Shaping a minibinder against a MaoC-like domain

The starting design is a 63-residue minibinder: MYVTITVRRRGVTTELRLPEEQVPRGVPIDPRDADVTIRFSPDVSPEVRRAFPFIAREINRYV

Its target is a MaoC-like domain-containing protein from Micrococcales: MLDLFKMPLGSQIFSDTKLVSRDDLVRYAAASGDFNPIHYRDDFARAVGLPGVICHGMLTMALAIAPLMTQLGTDVSRLSSYGVRFSKPVPVPVGKNPLDEQSVGALLSIKAFLRKREDSKAIIELIVSLDDETVLTKAFAEISLKI

The predicted pose of the binder on its target:
């Protein structure tokens, strides 16, 4: 179990990467019902001022916390709050060879740090970046430490 | 038993409070430059907390 009671403030809880492919966006659209064309049509996305197809914001938010949920295991019941600010789009490219099965997409860097322990809560900051640019800000999860 | 979703965008705050047992109908949200916070009442089951991305996906359904 992750020891949030005693871990020093500023400790890195994890450092991970997540590759988001166009296939992942198709699966997420089907599961979520979010068929906004900005998530599957490059021409439409560019017409509305985006650099091309982008990842669903809520999928980025979900991927950012997934490693923490894995580490929490049964203590996921202590997760009381999770919030983010969506600050930058996450472009999800395709490869140049349409028959190449090698995954191409947005490679997210996700890190988590214990920032505060107060009022029987641990405050964990998620740092989510694409190409060294932060795509979520104010990304905080609150974990109850009450017994 | 409730999951509360708060969206703040361009000075407007929208709040949805959803019973644990319902698959929520989402509120249309443009997530660009939005603050989104999800909160769980203390008695919400671990299964719902793990389904967190599913609840969030339902919000996106109408955006």
């Amino acid at each position: 179990m992750l020891d949030l009671f005693k871990m020093p403030l500023g400790s890195q809880i994890f450092s991970d990467t997540k590759l988001v492919s166009r296939d992942d966006l198709v699966r997420y659209a089907a599961a979520s019902g979010d068929f906004n064309p900005i998530h599957y049509r490059d021409d439409f996305a560019r017409a509305v001022g985006l650099p091309g197809v982008i990842c669903h914001g809520m999928l980025t938010m979900a991927l950012a916390i997934a490693p923490l949920m894995t580490q929490l295991g049964t203590d996921v019941s202590r997760l009381s709050s999770y919030g983010v600010r969506f600050s930058k789009p996450v472009p999800v490219p395709v490869g140049k060879n349409p028959l190449d099965e090698q995954s191409v997409g947005a490679l997210l860097s996700i890190k988590a740090f214990l920032r505060k322990r107060e009022d029987s809560k641990a405050i964990i900051e998620l740092i989510v970046s694409l190409d060294d640019e932060t795509v979520l800000t104010k990304a905080f999860a609150e974990i109850s430490l009450k017994i | 038993m409730y999951v509360t979703i708060t969206v703040r965008r361009r000075g407007v705050t929208t709040e949805l409070r959803l019973p644990e047992e319902q698959v929520p109908r989402g509120v249309p949200i443009d997530p660009r430059d939005a603050d989104v916070t999800i909160r769980f009442s203390p008695d919400v089951s671990p299964e719902v907390r793990r389904a967190f991305p599913f609840i969030a996906r339902e919000i996106n359904r109408y955006v």

All structures and binding outcomes here are computed predictions, not measurements. Residues belong to the binder unless marked as the target's.

The binder's third strand pairs with a target strand: Ala34, Val36, Ile38 and Phe40 form backbone hydrogen bonds with target Phe86, Val84, Tyr82 and Ser80, respectively. Val36 and Ile38 rest against target Met61, while Asp35 forms a salt bridge with target Arg85. From the binder's helix, Arg49 and Arg50 hydrogen-bond to the target backbone, and Phe52 and Pro53 add nonpolar contact. This design is the current lead at the outset.

1. The swap p.Ile55Asn ranks higher than the start and becomes the current lead. Neither side chain holds a steady contact from this loop position. Elsewhere, Pro31 gains packing against target Gly57 and Met58, and Ile59 against target Tyr28, so the polar residue may help indirectly, by letting the loops settle differently.

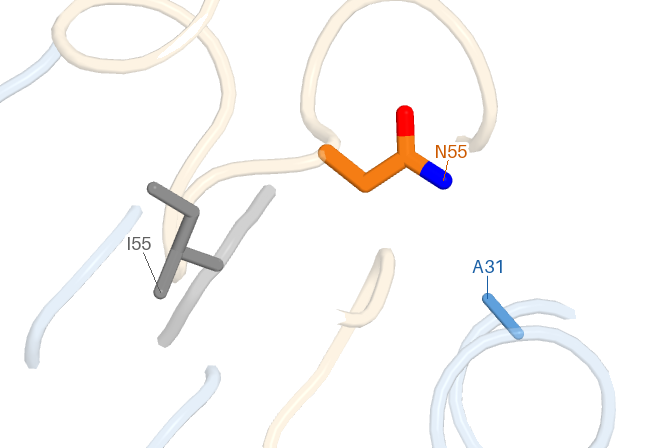
The p.Ile55Asn site, with the old binder laid onto the new pose, the old side chain gray, the new one orange and target Ala31 blue. The close-ups each come from a single predicted structure, whose polar contacts are dashed; the text goes by what most predictions agree on, which may be fewer bonds.

2. Mutant p.Arg32Val/p.Arg50Gln underperforms the current lead in silico. Gln50 still meets target Val76 but lacks arginine's hydrogen bond to the backbone of target Gly73, plausibly because it is shorter. Loop position 32 gives up only glancing contacts, although its share in the result cannot be separated.

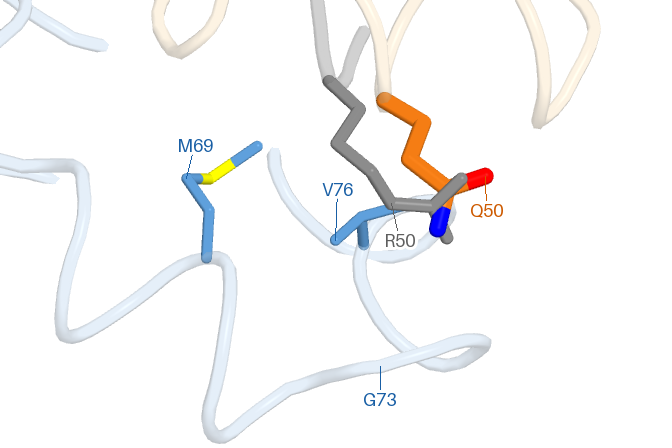
The p.Arg50Gln swap beside target Met69, Gly73 and Val76.

3. With p.Arg25Ser/p.Val36Gly/p.Val63Ile, the design is far less likely to bind, by the model, and cannot be placed reliably. Arg25 and Val63 only graze the target, whereas Val36 sits among target Met58, Met61 and Phe86. Glycine would empty that hydrophobic site and loosen the strand, making it the likeliest cause.

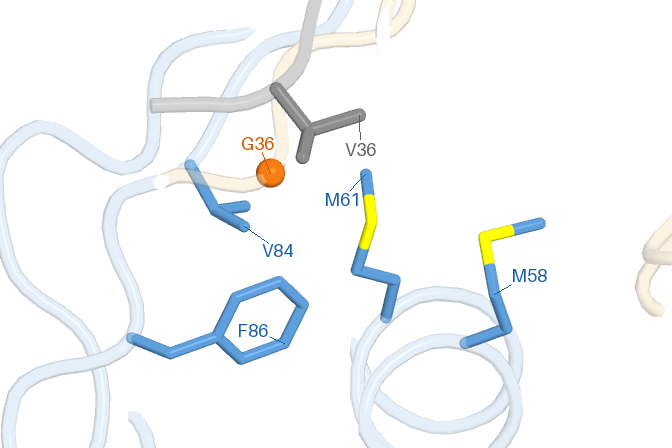
The p.Val36Gly swap among target Met58, Met61, Val84 and Phe86.

4. Mutant p.Arg32Leu/p.Thr37Arg/p.Phe54Val ranks lower. On the strand, Arg37 gains a hydrogen bond to target Ser81 and a salt bridge with target Glu142, while Leu32 reaches target Lys88. However, Val54 loses the aromatic ring's packing against target Ile65, Met69 and Tyr82, and the binder shifts. The polar gains apparently cannot repay the hydrophobic losses.

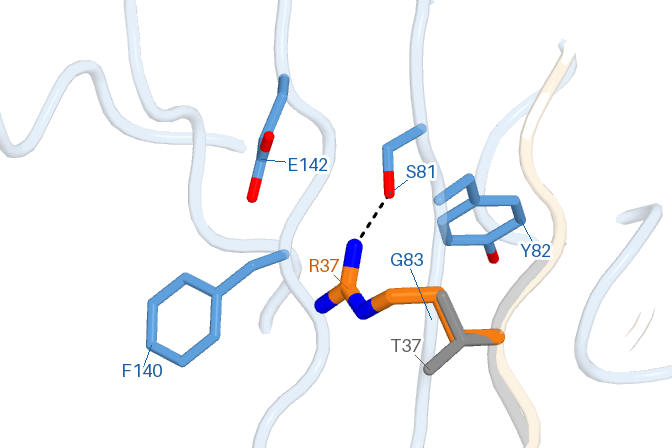
The p.Thr37Arg swap with target Ser81, Tyr82, Gly83, Phe140 and Glu142.

5. The pair p.Pro31Asn/p.Asn55His ranks about level, so the current lead stays. Asn31 keeps contact with target Phe86 but leaves target Gly57 and Met58, and His55 only brushes the surface. In a shifted pose, Asp35 forms a salt bridge with target Lys138 while Ile59 leaves target Tyr28. Gains and losses seem to cancel.

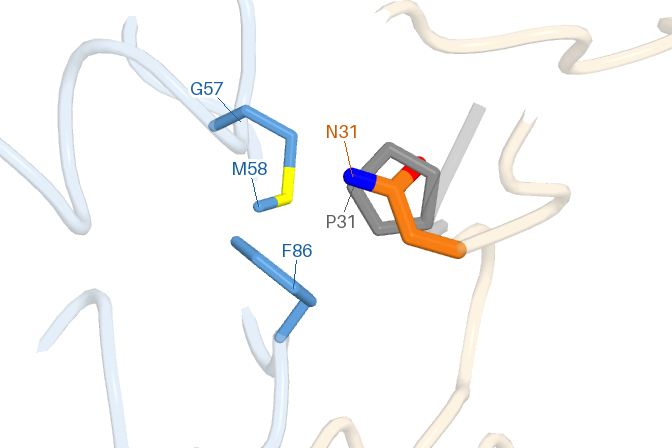
The p.Pro31Asn swap near target Gly57, Met58 and Phe86.

6. Mutant p.Glu21Ser/p.Pro31Ala/p.Pro53Ile outperforms the current lead in silico and replaces it. Where proline only skims the surface, Ile53 lies against target Ala62 and Met69, a plausible benefit on this nonpolar helix face. Ala31 retains target Gly57 and Phe86, Ile29 takes over its contact with target Met58, and position 21 stays off the interface.

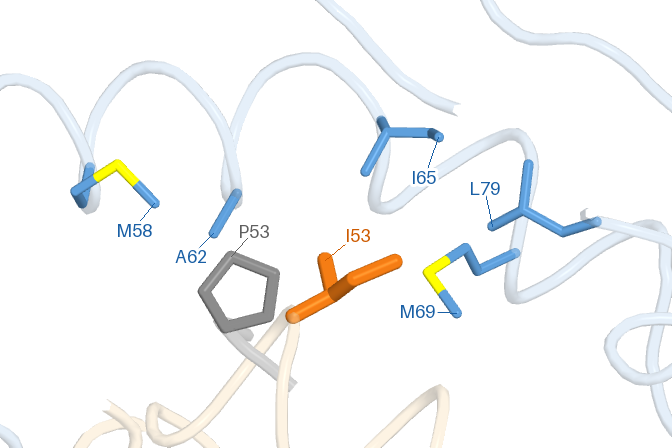
The p.Pro53Ile swap with target Met58, Ala62, Ile65, Met69 and Leu79.

7. By the model, p.Asp35Thr/p.Arg49His/p.Phe54Met is less likely to bind. Neutral Thr35 cannot keep the salt bridge with target Arg85, and Met54 loses phenylalanine's packing against target Ala66 and Met69. His49 still hydrogen-bonds to the target backbone, now at Val76, so the other swaps look more costly.

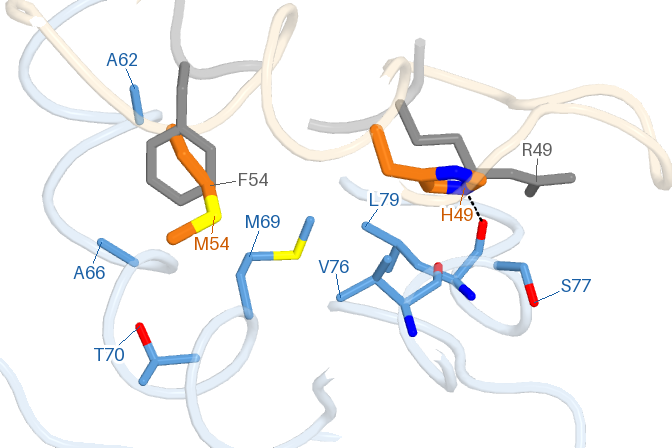
The p.Arg49His/p.Phe54Met swaps with target Ala62, Ala66, Met69, Thr70, Val76, Ser77 and Leu79.

8. Mutant p.Ala34Leu/p.Asp35His/p.Ile59Tyr ranks far lower and yields no trustworthy complex. It removes the charge partner of target Arg85 and adds bulk both beside target Phe86 and where Ile59 meets target Arg27 and Ala31. Lost attraction and crowding are both possible explanations.

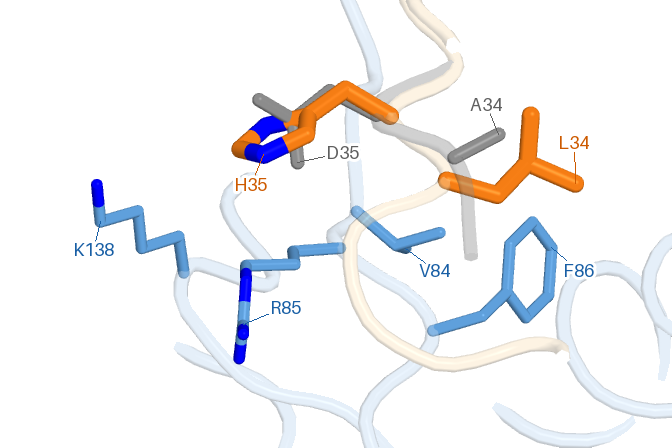
The p.Ala34Leu/p.Asp35His swaps with target Val84, Arg85, Phe86 and Lys138.

9. In silico, p.Arg39Glu/p.Arg50Gln/p.Ile59Val underperforms. Gln50 again forfeits the bond to target Gly73, and the smaller Val59 keeps target Ala31 but loses target Arg27. Position 39 merely grazes the target strand with either charge. The repeated loss suggests that arginine's reach matters at position 50.

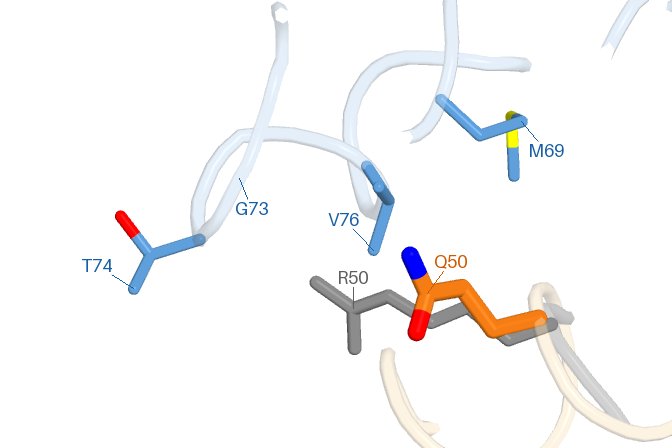
The p.Arg50Gln swap with target Met69, Gly73, Thr74 and Val76.

10. On its own, p.Ile38Val ranks lower. The backbone bond to target Tyr82 survives, but valine, one carbon smaller, no longer reaches target Met61. New loop contacts from Asn55 and Ile59 do not make up the difference. This isolated swap suggests that the strand needs side-chain packing as well as backbone pairing.

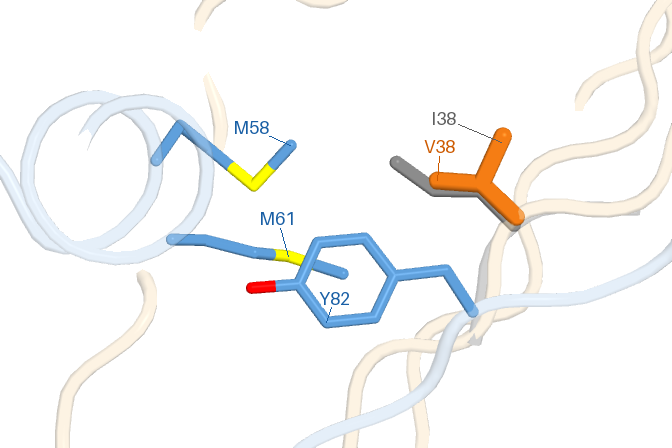
The p.Ile38Val swap beside target Met58, Met61 and Tyr82.

11. Mutant p.Val23Leu/p.Val44Ala is more likely to bind, by the model, and becomes the current lead. Neither loop position steadily touches the target, before or after. Packing appears between Phe40 and target Ser80, Pro46 and target Thr74, and Ile53 and target Ile65, perhaps because strand and helix sit a little differently.

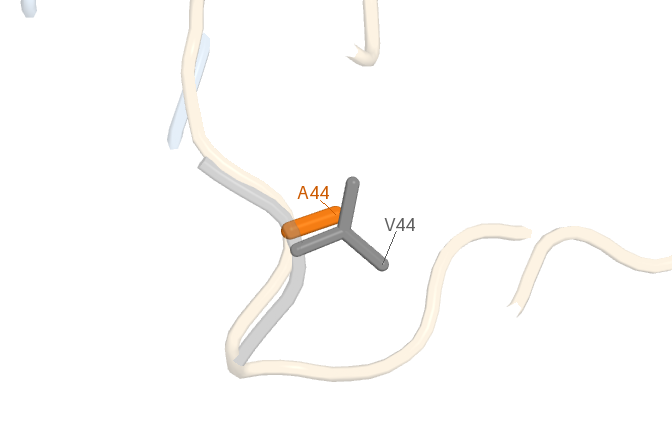
The p.Val44Ala swap, with no target residue near enough to draw.

12. The combination p.Ala31Val/p.Arg32Ile/p.Arg50Leu underperforms in silico. Leu50 keeps contact with target Met69, but its hydrocarbon side chain cannot hydrogen-bond to target Gly73, and it also leaves target Val76. Val31 only brushes target Phe86, against which alanine packs. Ile32 finds target Pro89, evidently without offsetting these losses.

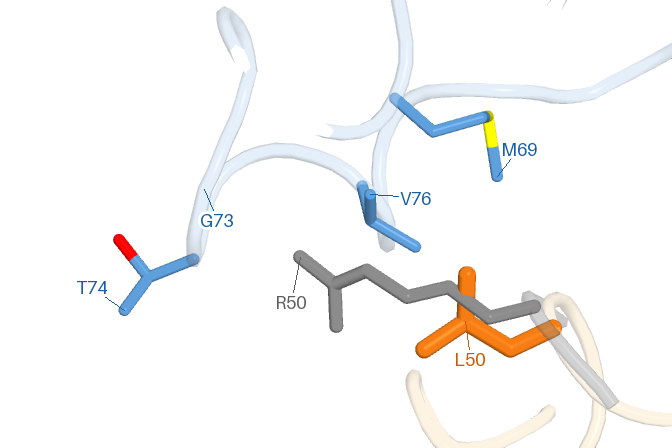
The p.Arg50Leu swap with target Met69, Gly73, Thr74 and Val76.

13. Mutant p.Ala31Tyr/p.Ala34Trp ranks far lower. Trp34 preserves the backbone bond to target Phe86, but Tyr31 abandons that residue for target Leu50, Ile54 and Pro89. Val36, Phe40 and Pro46 all lose some packing, suggesting that the large rings disturb the fit well beyond their own sites.

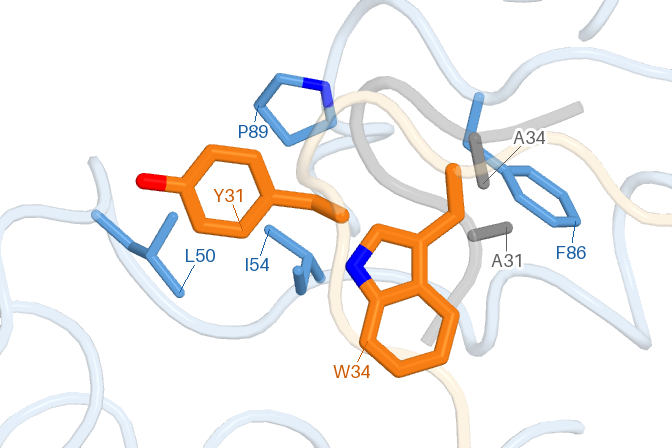
The p.Ala31Tyr/p.Ala34Trp swaps, old binder laid onto the new pose, with target Leu50, Ile54, Phe86 and Pro89.

14. With p.Gly26Pro/p.Asp30Glu/p.Phe52Met, the design ranks higher and takes over as the current lead. Pro26 settles against target Ser32, which glycine only grazes, and its ring may stiffen the loop. Positions 30 and 52 have no steady contact in either design, and Pro46 and Arg50 shed some packing, so contacts explain the gain only partly.

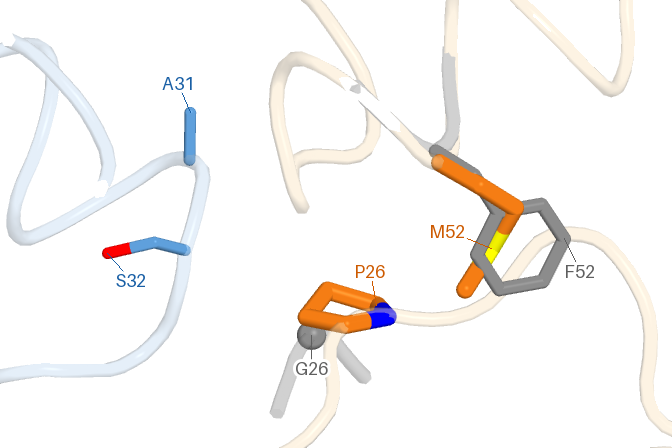
The p.Gly26Pro/p.Phe52Met swaps with target Ala31 and Ser32.

15. Mutant p.Pro24Gly/p.Val48Leu outperforms in silico and is carried forward. Neither position engages the target before or after, yet Ala31 gains target Gly57, Pro46 gains target Ser77, and Ala56 gains target Tyr28. A freer loop at 24, or leucine's greater helix preference at 48, may help indirectly.

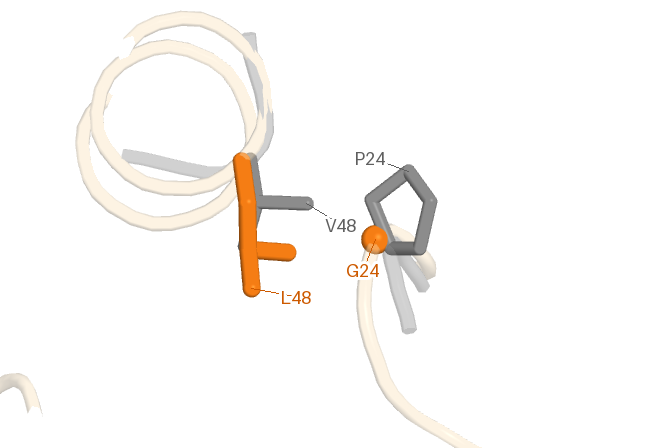
The p.Pro24Gly/p.Val48Leu swaps, with no target residue close enough to show.

16. The model finds p.Val36Met/p.Arg39Leu/p.Phe40His far less likely to bind, and gives it no dependable pose. All these swaps fall on the pairing strand. Methionine may crowd valine's hydrophobic site, while the others alter residues resting on target Ser81 and Leu79. No single swap can be blamed.

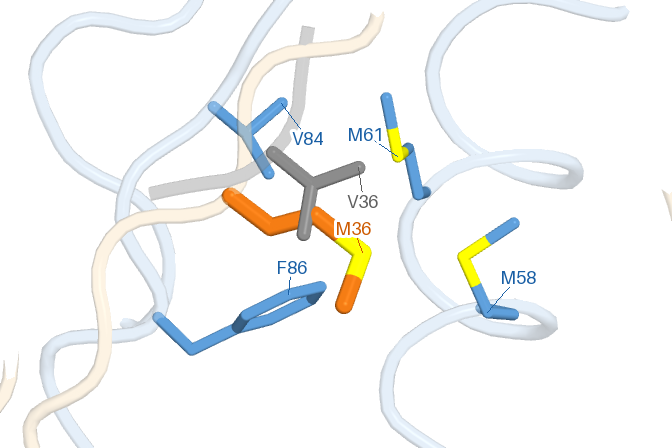
The p.Val36Met swap among target Met58, Met61, Val84 and Phe86.

17. Mutant p.Pro46Asn/p.Ile53Phe/p.Arg61Asp ranks far lower. Asn46 adds hydrogen bonds to the backbone of target Thr74 and Ser77, Phe53 extends its packing to target Ile65 and Leu79, and position 61 remains unengaged. However, Ala31 leaves target Gly57, Arg49 leaves target Val76, and Phe54 loses its backbone bond to target Tyr28. These mixed changes do not readily explain so large a drop.

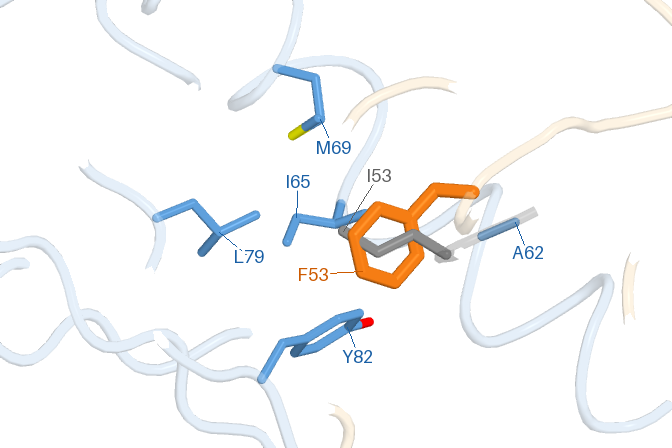
The p.Ile53Phe swap with target Ala62, Ile65, Met69, Leu79 and Tyr82.

The best design overall is mutant 15, which accumulates the swaps of mutants 1, 6, 11, 14 and 15. It ranks far higher than the start and has a confidently predicted interface.

Its sequence is: MYVTITVRRRGVTTELRLPESQLGRPVPIEARDADVTIRFSPDASPELRRAMIFNAREINRYV

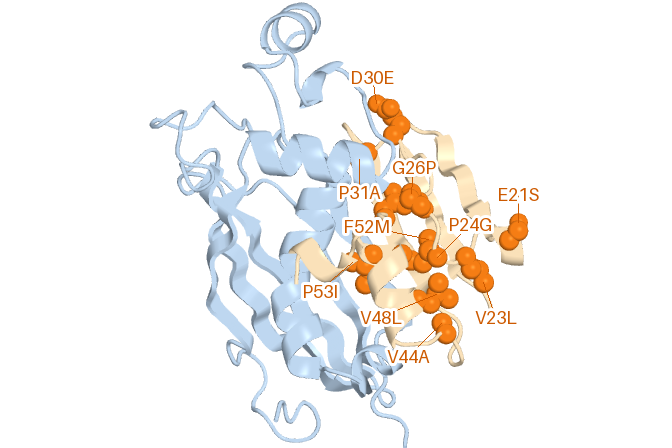
The whole final complex, target pale blue and binder pale orange, with side chains that differ from the start as orange spheres.

The predictions favor a binder strand paired with target residues 80 to 86, carrying an acidic Asp35 opposite target Arg85 and hydrophobic Val36, Ile38 and Phe40. The evidence is cleanest for Ile38 against target Met61, as most other preferences are inferred from combined swaps. On the helix, they favor nonpolar Ile53 and Phe54 over target Ala62 and Met69, with Pro46 packed nearby and the long Arg49 and Arg50 donating hydrogen bonds to the target backbone. In the loops, they favor a small residue at 31 and asparagine over isoleucine at 55, a reminder that positions without direct contact can matter. They disfavor bulk at 31 and 34, resizing Val36, trimming Ile38, neutralizing Asp35 or Arg50, and giving up the ring of Phe54, even when new contacts appear elsewhere.